# An antibody Fv against a bacterial cupin

The target is a bacterial cupin type-2 domain-containing protein.

Target sequence: MIAASIFDLPELIPDREILEILAQSQAIRLERIISTGQTTPRGQWYDQSEFEWVILLQGFAEISYEDGSQVNLQAGDYLLILPHQKHRVEFTSNNPPCIWLAIHYR

Starting Fv, numbered sequentially along each chain: VH: QVQLVQSGAEVKKPGSSVKVSCKASGGTFSNFRVSWVRQAPGQGLEYLGWIFAEFDAPKYNEKFKGRVTITADKSTSTAYMELSSLRSEDTAVYYCARSNSDNPRYVWGIAYWGQGTMVTVSS VL: DVVMTQSPLSLPVTLGQPASISCRSSQSYVFSGGNVRLYWFQQRPGQSPRRLIYKASNRDSGVPDRFSGSGSGTDFTLKISRVEAEDVGVYYCMQYLYGLYTFGQGTKLEIK

The predicted pose of the binder on its target:
Amino acid sequence: MIAASIFDLPELIPDREILEILAQSQAIRLERIISTGQTTPRGQWYDQSEFEWVILLQGFAEISYEDGSQVNLQAGDYLLILPHQKHRVEFTSNNPPCIWLAIHYR
Amino acid sequence: QVQLVQSGAEVKKPGSSVKVSCKASGGTFSNFRVSWVRQAPGQGLEYLGWIFAEFDAPKYNEKFKGRVTITADKSTSTAYMELSSLRSEDTAVYYCARSNSDNPRYVWGIAYWGQGTMVTVSS
Amino acid sequence: DVVMTQSPLSLPVTLGQPASISCRSSQSYVFSGGNVRLYWFQQRPGQSPRRLIYKASNRDSGVPDRFSGSGSGTDFTLKISRVEAEDVGVYYCMQYLYGLYTFGQGTKLEIK
């Protein structure tokens, strides 16, 4: 087993989100997500069948839901997104980059 | 009490830049967004963008992208808006404004306004 | 881009009579709850704007109860049940959508 830091970033970060599977089984999928200003395209929503527990470990972000509710996140803040709970990313900080840990499960 | 105090009026030539300051008191500066809004003489309100001061994380109205720069200095509780390549149509009163919540997770729109800064662009 | 359209743009009103200002958004996504990001502001002559209504229908502290907001989807309304002399000014709606605020053009309320 090799220890790694979730805060270790690539030397070059592309202009899209970076998604990495950190661990996966039949029951859960753990992902690191790096965002640098990306937002959900206008008129689009994320809509997924799994539970998603997500924590922001670095940066500042804003999430909105189809019911008009909204939350701002700072480092250490987390959300539980329910199956088929439509949501959008409205803002992600670029400096510092956002570092997310997401856990998908059923 | 919440108070936003802006820098004084400016007269500028076309093609130059202006930087307006907005000093905040009352509440925790790092916990709220500062918005910038302008109003040309006899015209309506026009939104420029906002910054979340804790992270120096600005968001801009795309109409002004490339000409506007919004920054914050936490040590002085001061936000700044700089508009470059000035034109006569940039003549306006420039307002800073903030949200009414000290809880950074919840923002209920723009609530408190500065007194405004007149910027006149003329040759 | 989001465009907020107010009507009327000019609203002469007799003292003591009701006034109604509408605001329509060019874009809206489904609002299934009470968290609509729609706001109303009053700007008296020579003054900075003052917020009256947040979340479409909630009055700010110190705002008289003759002011009320309503609406959903793309269509919203500010009503003044009995216009008073102090209500003269310009009224703006504002929406938060896609991480930015957008103002309507304003409605100038005048007595008579």
């Amino acid at each position: 087993m090799i220890a790694a830091s979730i805060f270790d970033l690539p030397e070059l970060i592309p202009d899209r989100e970076i998604l990495e599977i950190l661990a996966q089984s039949q029951a859960i999928r753990l992902e690191r997500i790096i965002s640098t200003g990306q937002t959900t395209p206008r008129g689009q929503w994320y809509d997924q069948s799994e539970f998603e527990w997500v924590i922001l470990l670095q940066g500042f972000a804003e999430i909105s839901y189809e019911d008009g509710s909204q939350v701002n996140l700072q480092a250490g803040d987390y959300l539980l997104i329910l199956p088929h709970q439509k949501h959008r990313v409205e803002f992600t900080s670029n400096n510092p980059p956002c570092i997310w840990l997401a856990i998908h499960y059923r | 009490q919440v108070q936003l105090v802006q820098s004084g009026a400016e007269v500028k030539k076309p093609g130059s830049s202006v930087k307006v300051s907005c000093k905040a008191s009352g509440g925790t500066f790092s916990n709220f967004r500062v918005s910038w809004v302008r109003q040309a003489p006899g015209q309506g309100l026009e939104y420029l963008g906002w910054i979340f001061a804790e992270f120096d994380a600005p968001k801009y109205n795309e109409k002004f992208k490339g000409r506007v720069t919004i920054t914050a200095d936490k040590s002085t509780s001061t936000a700044y808006m700089e508009l470059s390549s000035l034109r006569s149509e940039d003549t306006a009163v420039y307002y800073c404004a903030r949200s009414n919540s000290d809880n950074p997770r919840y923002v209920w729109g723009i609530a408190y306004w500065g007194q405004g800064t007149m910027v006149t662009v003329s040759s | 881009d989001v465009v907020m359209t107010q009507s009327p743009l000019s609203l002469p009103v007799t003292l003591g009579q009701p006034a109604s200002i509408s605001c329509r958004s060019s874009q809206s996504y489904v609002f299934s709850g009470g968290n609509v990001r729609l706001y109303w502001f009053q700007q008296r002559p020579g003054q900075s704007p003052r917020r009256l209504i947040y979340k479409a229908s909630n009055r700010d502290s110190g705002v008289p109860d003759r002011f009320s907001g309503s609406g959903s989807g793309t269509d919203f309304t500010l009503k003044i049940s009995r216009v008073e002399a102090e209500d003269v000014g310009v009224y703006y709606c504002m929406q938060y959508l896609y991480g930015l605020y957008t103002f309507g053009q304003g409605t100038k309320l005048e007595i008579k």

All structures and outcomes here are computed predictions, and none has been checked by experiment.

## VH CDR2

The first design makes the substitution VH P58T, at a proline that only grazes target Phe91. Its predicted association with the target is favored over that of the start, so it becomes the working design.

Threonine is just as peripheral, but VH Ala57 now rests against target Phe60, while VH Trp50 leaves Phe60 and VH Phe52 leaves target Gln74. Removing proline's backbone constraint may let the loop settle differently.

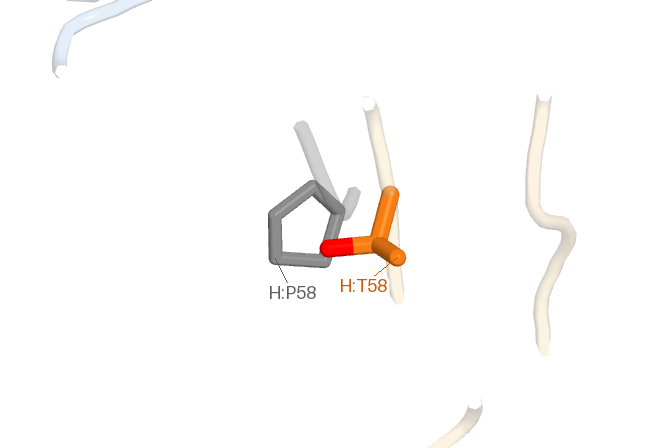
VH P58T, with the old side chain gray and the new one orange; target residues, blue in other close-ups, are too distant to appear. Throughout, dashed lines are the polar contacts of just the one model drawn; the text goes by what most predictions agree on, which may be fewer bonds.

## Around target Glu62, Gly68 and Asn72

The next design combines VH R33W and W50H with VL F31T and Y98Q. VH Arg33 forms a salt bridge with target Glu62 and a hydrogen bond to Asn72, and VH Trp50 lies against target Phe91. VL Phe31 covers target Asp67 and Gly68, while VL Tyr98 leans on target Arg42 and Arg88 and hydrogen-bonds to the Gly43 backbone.

Carrying these substitutions, the Fv is predicted to be a far weaker binder than the working design. It finds no reliable placement on the target. A charge pair and several aromatic contacts are disturbed together, so this design cannot apportion the blame.

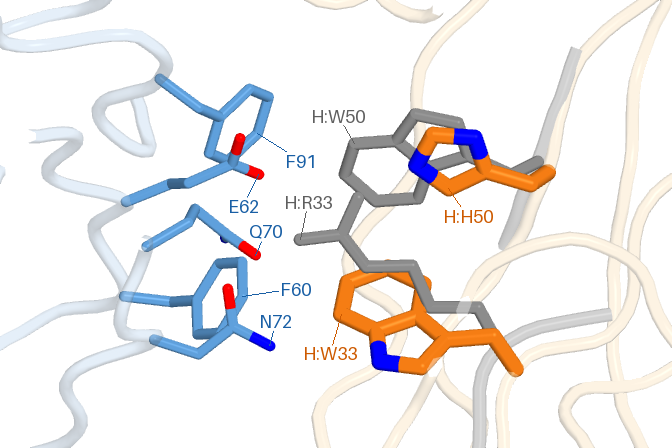
VH R33W and W50H, overlaid on the earlier pose beside target Phe60, Glu62, Asn72 and Phe91.

VH R33K changes only the arginine that links target Glu62 and Asn72. It is a large setback for predicted binding, and the position of the Fv becomes uncertain. Lysine keeps the charge, so what matters is probably arginine's reach and its flat guanidinium group, which can donate hydrogen bonds to separate partners.

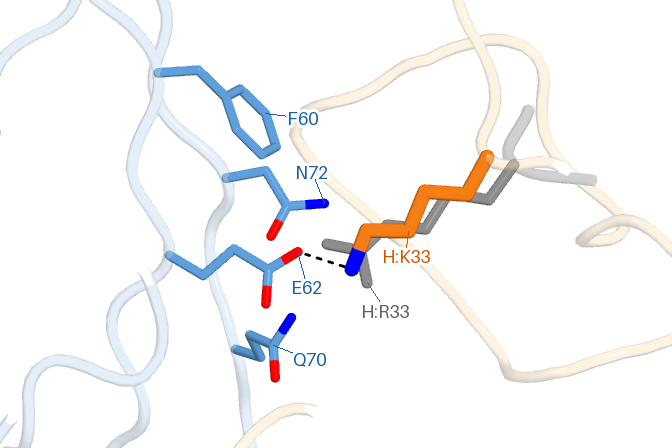
VH R33K with target Phe60, Glu62, Gln70 and Asn72.

VL N35F replaces an asparagine lying against target Gly68 and Ser69. It yields a binder expected to grip far less firmly than the working design. No dependable complex emerges, but a phenyl ring may be too bulky this close to the target backbone.

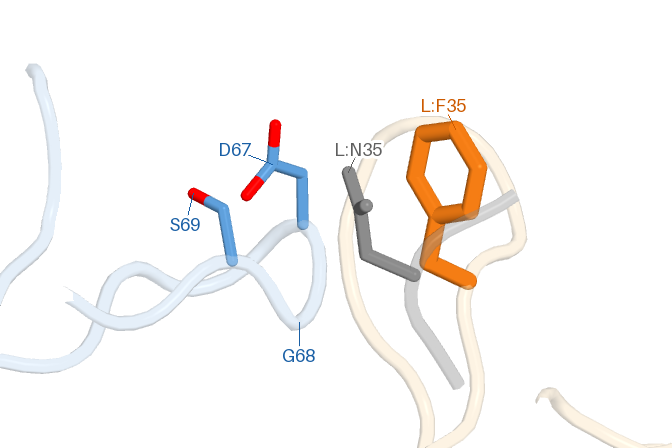
VL N35F, overlaid on the earlier pose beside target Asp67, Gly68 and Ser69.

Another design joins VH F55L and A57M to VL R37L and Y96K. VH Phe55 contacts target Phe60 and Gln74, and VH Ala57 contacts target Phe60 and Phe91. VL Arg37 hydrogen-bonds to the target's Gly68 backbone and touches Gln70, while VL Tyr96 lies against target Glu62 and hydrogen-bonds to it.

The computed effect on binding is strongly unfavorable, with no clear docking arrangement. Lost hydrogen bonds or crowding by methionine could contribute, but no substitution is isolated.

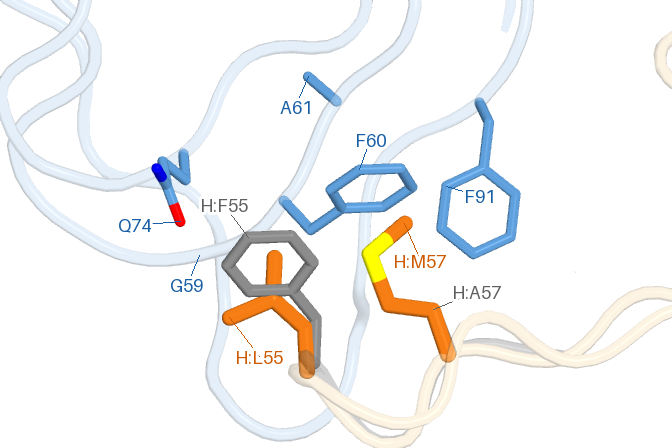
VH F55L and A57M, overlaid on the earlier pose near target Phe60, Gln74 and Phe91.

VH R33Y puts a phenol in place of the arginine that engages target Glu62 and Asn72. Predicted association is heavily disfavored relative to the working design, and the new contacts cannot be read reliably. Neither tyrosine's hydroxyl nor lysine's charge appears able to stand in for the guanidinium.

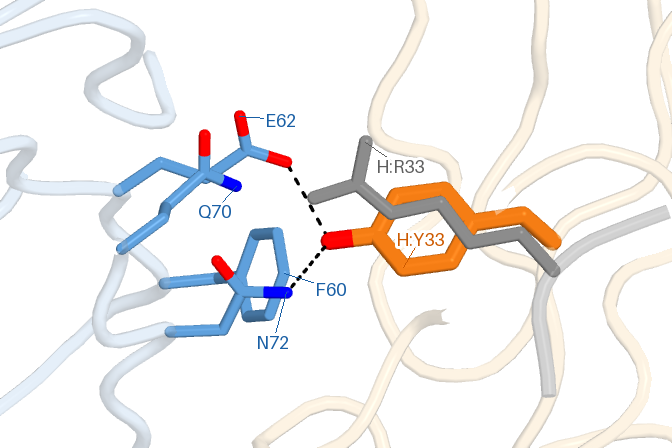
VH R33Y with target Phe60, Glu62, Gln70 and Asn72.

## Around target Gln74 and Asp77

VH R105A truncates a CDR3 arginine that forms a salt bridge with target Asp77 and a backbone-to-backbone hydrogen bond with Asn72. This Fv is modelled as a much weaker binder than the working design, with no well-defined bound position. Alanine could still make the backbone bond, which points to the side chain as the important loss.

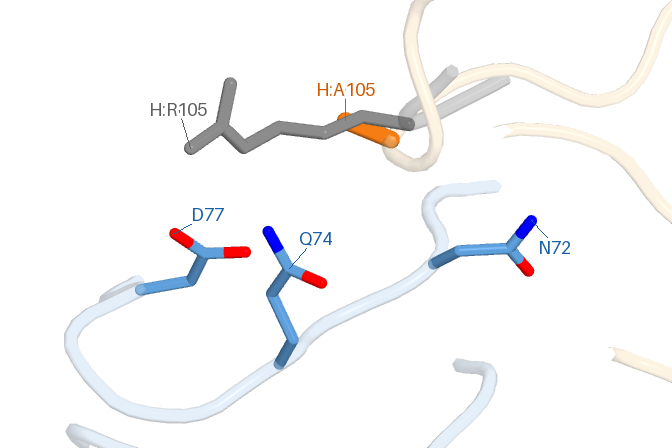
VH R105A with target Asn72, Gln74 and Asp77.

VH R105I gives that same partner of target Asp77 a branched hydrophobic side chain. This is a severe setback for predicted binding, and the complex is again ill defined. More bulk than alanine brings no rescue, consistent with a need for the salt bridge.

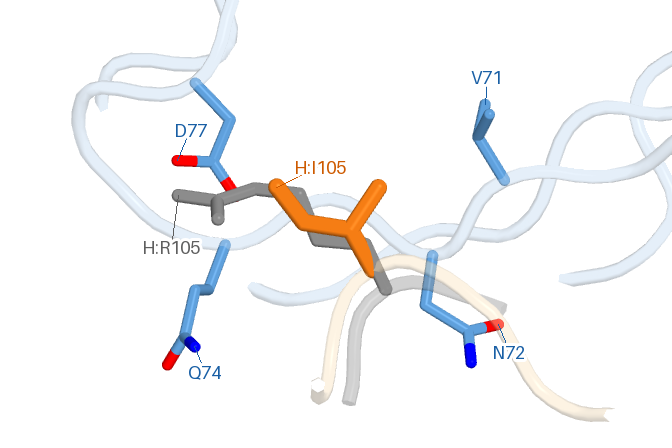
VH R105I with target Val71, Asn72, Gln74 and Asp77.

The working design still carries only VH P58T. VH E54K reverses the charge of a CDR2 glutamate that has no persistent target contact. It yields a binder predicted to hold the target more firmly, and is carried forward.

Lysine merely brushes target Gln74. Elsewhere, VH Arg105 gains contact with target Val71, and VL Arg37 hydrogen-bonds to target Gln70. A positive charge may better suit this generally acidic site, even without a direct partner.

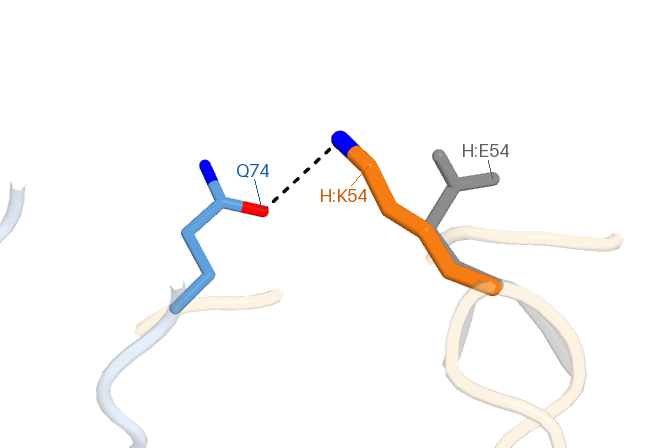
VH E54K beside target Gln74.

## The CDR3 loops and VL CDR1

VL Y98D replaces the tyrosine that rests on target Arg42 and Arg88 and hydrogen-bonds to the Gly43 backbone. The predicted effect on binding is strongly unfavorable.

Aspartate does form salt bridges with both arginines, and VL Arg37 gains one with target Glu90. However, the aspartate also sits near Glu90's like charge, and the new ion pairs apparently cannot repay the loss of the ring.

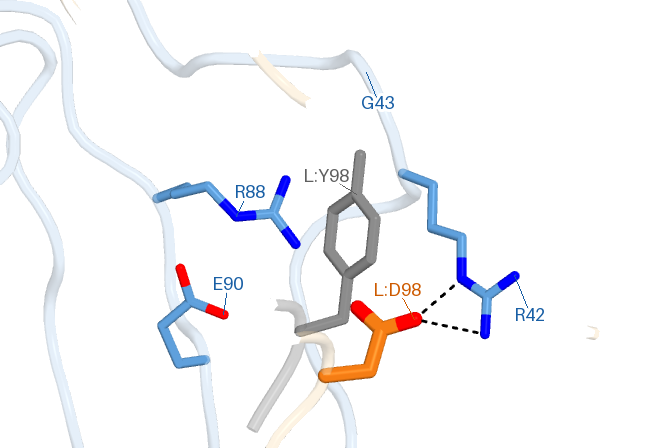
VL Y98D with target Arg42, Gly43, Arg88 and Glu90.

The next design combines VH W108D with VL G33K, V36I and G99A. VH Trp108 lies across target Glu62, Gln70, Val71 and Asn72. VL Gly33 and Gly99 just reach target Asp67 and Glu90, respectively, and VL Val36 makes no lasting contact. Predicted association is favored over that of the working design, and all four substitutions are kept.

VH Asp108, VL Lys33 and VL Ile36 have no stable target partners, and VL Ala99 only skims target Glu62, Glu90 and Phe91. VH Val107 now meets target Glu62, and VL Ser32 gains a backbone hydrogen bond with target Asp67. Losses include the contact of VH Tyr106 with target Val71 and the bond from VL Tyr98 to target Gly43. The loops may seat better overall, but no single substitution can be credited.

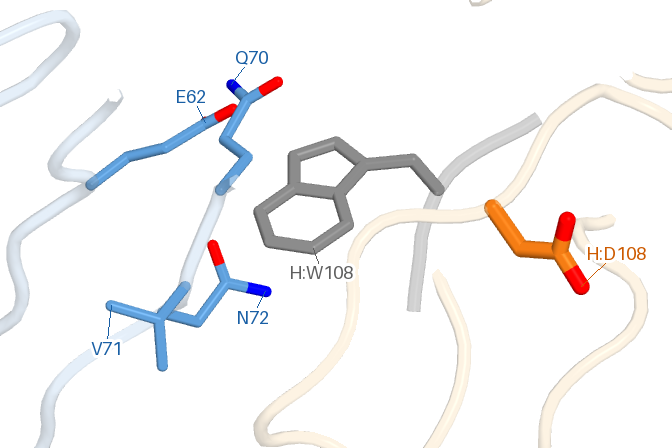
VH W108D with target Glu62, Gln70, Val71 and Asn72.

VL Y98D is tried in this new background, where the tyrosine still leans on target Arg42 and Arg88. The Fv is expected to be a weaker binder than the working design, so tyrosine stays.

Aspartate pairs only with Arg42, and VL Ser32 and Asn35 lose their hydrogen bonds to the target's Asp67 backbone. With no close approach to target Glu90 here, repulsion alone seems an insufficient explanation.

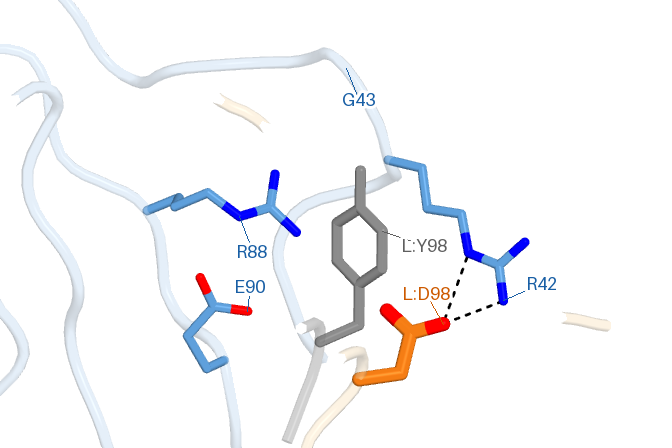
VL Y98D beside target Arg42, Gly43, Arg88 and Glu90.

VH S99G removes a CDR3 side chain that makes no sustained contact with the target. It is an improvement for predicted binding and joins the working design.

Glycine has no steady partner either, but VH Tyr106 regains target Val71, and VH Val107 trades its contact with target Glu62 for a hydrogen bond from its backbone to target Gln70. Glycine's flexibility may allow this adjustment.

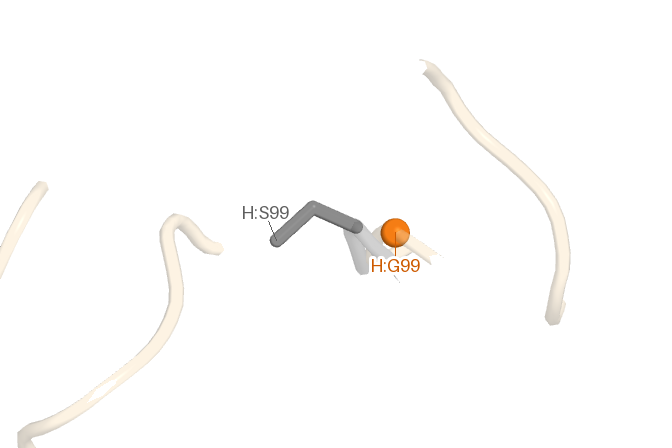
VH S99G, with no target residue near enough to draw.

With that glycine in place, VL Y98D again replaces the ring against target Arg42 and Arg88. It yields a binder predicted to grip less firmly than the working design, and is not kept.

Aspartate forms salt bridges with both arginines and rests against Arg42, but lies near target Glu90, and VL Ser32 loses its bond to target Asp67. Lost aromatic packing is the likeliest explanation common to every background.

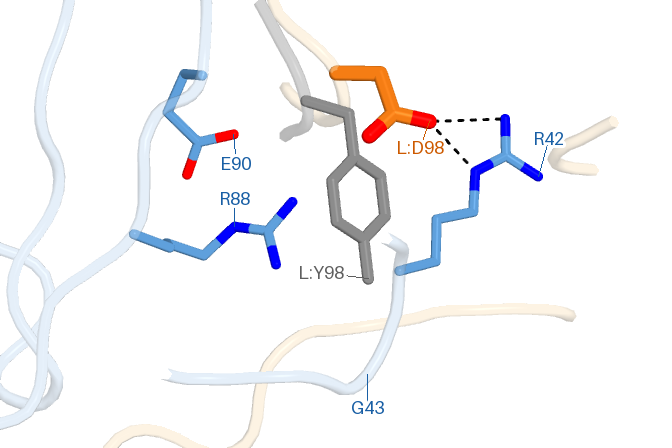
VL Y98D among target Arg42, Gly43, Arg88 and Glu90.

## The whole interface

The best design carries VH E54K, P58T, S99G and W108D with VL G33K, V36I and G99A. It is predicted to bind far better than the start, through a confidently modelled interface.

Final Fv: VH: QVQLVQSGAEVKKPGSSVKVSCKASGGTFSNFRVSWVRQAPGQGLEYLGWIFAKFDATKYNEKFKGRVTITADKSTSTAYMELSSLRSEDTAVYYCARGNSDNPRYVDGIAYWGQGTMVTVSS VL: DVVMTQSPLSLPVTLGQPASISCRSSQSYVFSKGNIRLYWFQQRPGQSPRRLIYKASNRDSGVPDRFSGSGSGTDFTLKISRVEAEDVGVYYCMQYLYALYTFGQGTKLEIK

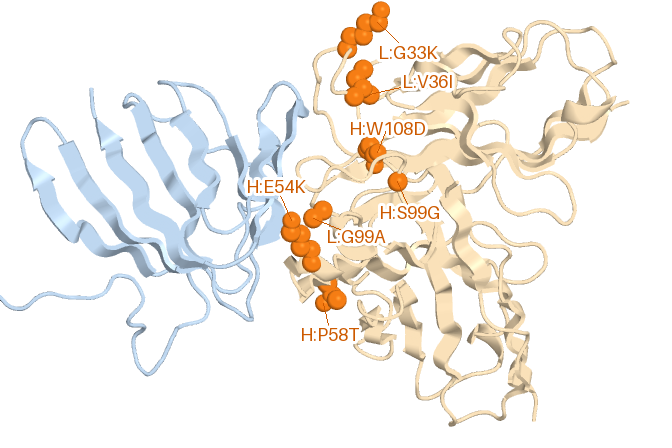
The final complex, with the target pale blue, the Fv pale orange and side chains that differ from the start as orange spheres.

The predictions favor arginine at VH 33, facing target Glu62 and Asn72, and at VH 105, facing target Asp77. They also favor tyrosine at VL 98 against target Arg42 and Arg88, and a compact asparagine at VL 35 beside target Gly68. The VH CDR2 aromatics over target Phe60 and Phe91 persist, as do hydrogen bonds from VL Arg37 and Tyr96, although none of these is tested alone.

Avoid replacing the two VH arginines, even with lysine at position 33, putting a bulky ring at VL 35, or trading VL Tyr98 for aspartate. The predicted gains come mostly from positions with little direct contact, where substitutions seem to help the neighboring residues settle onto the target.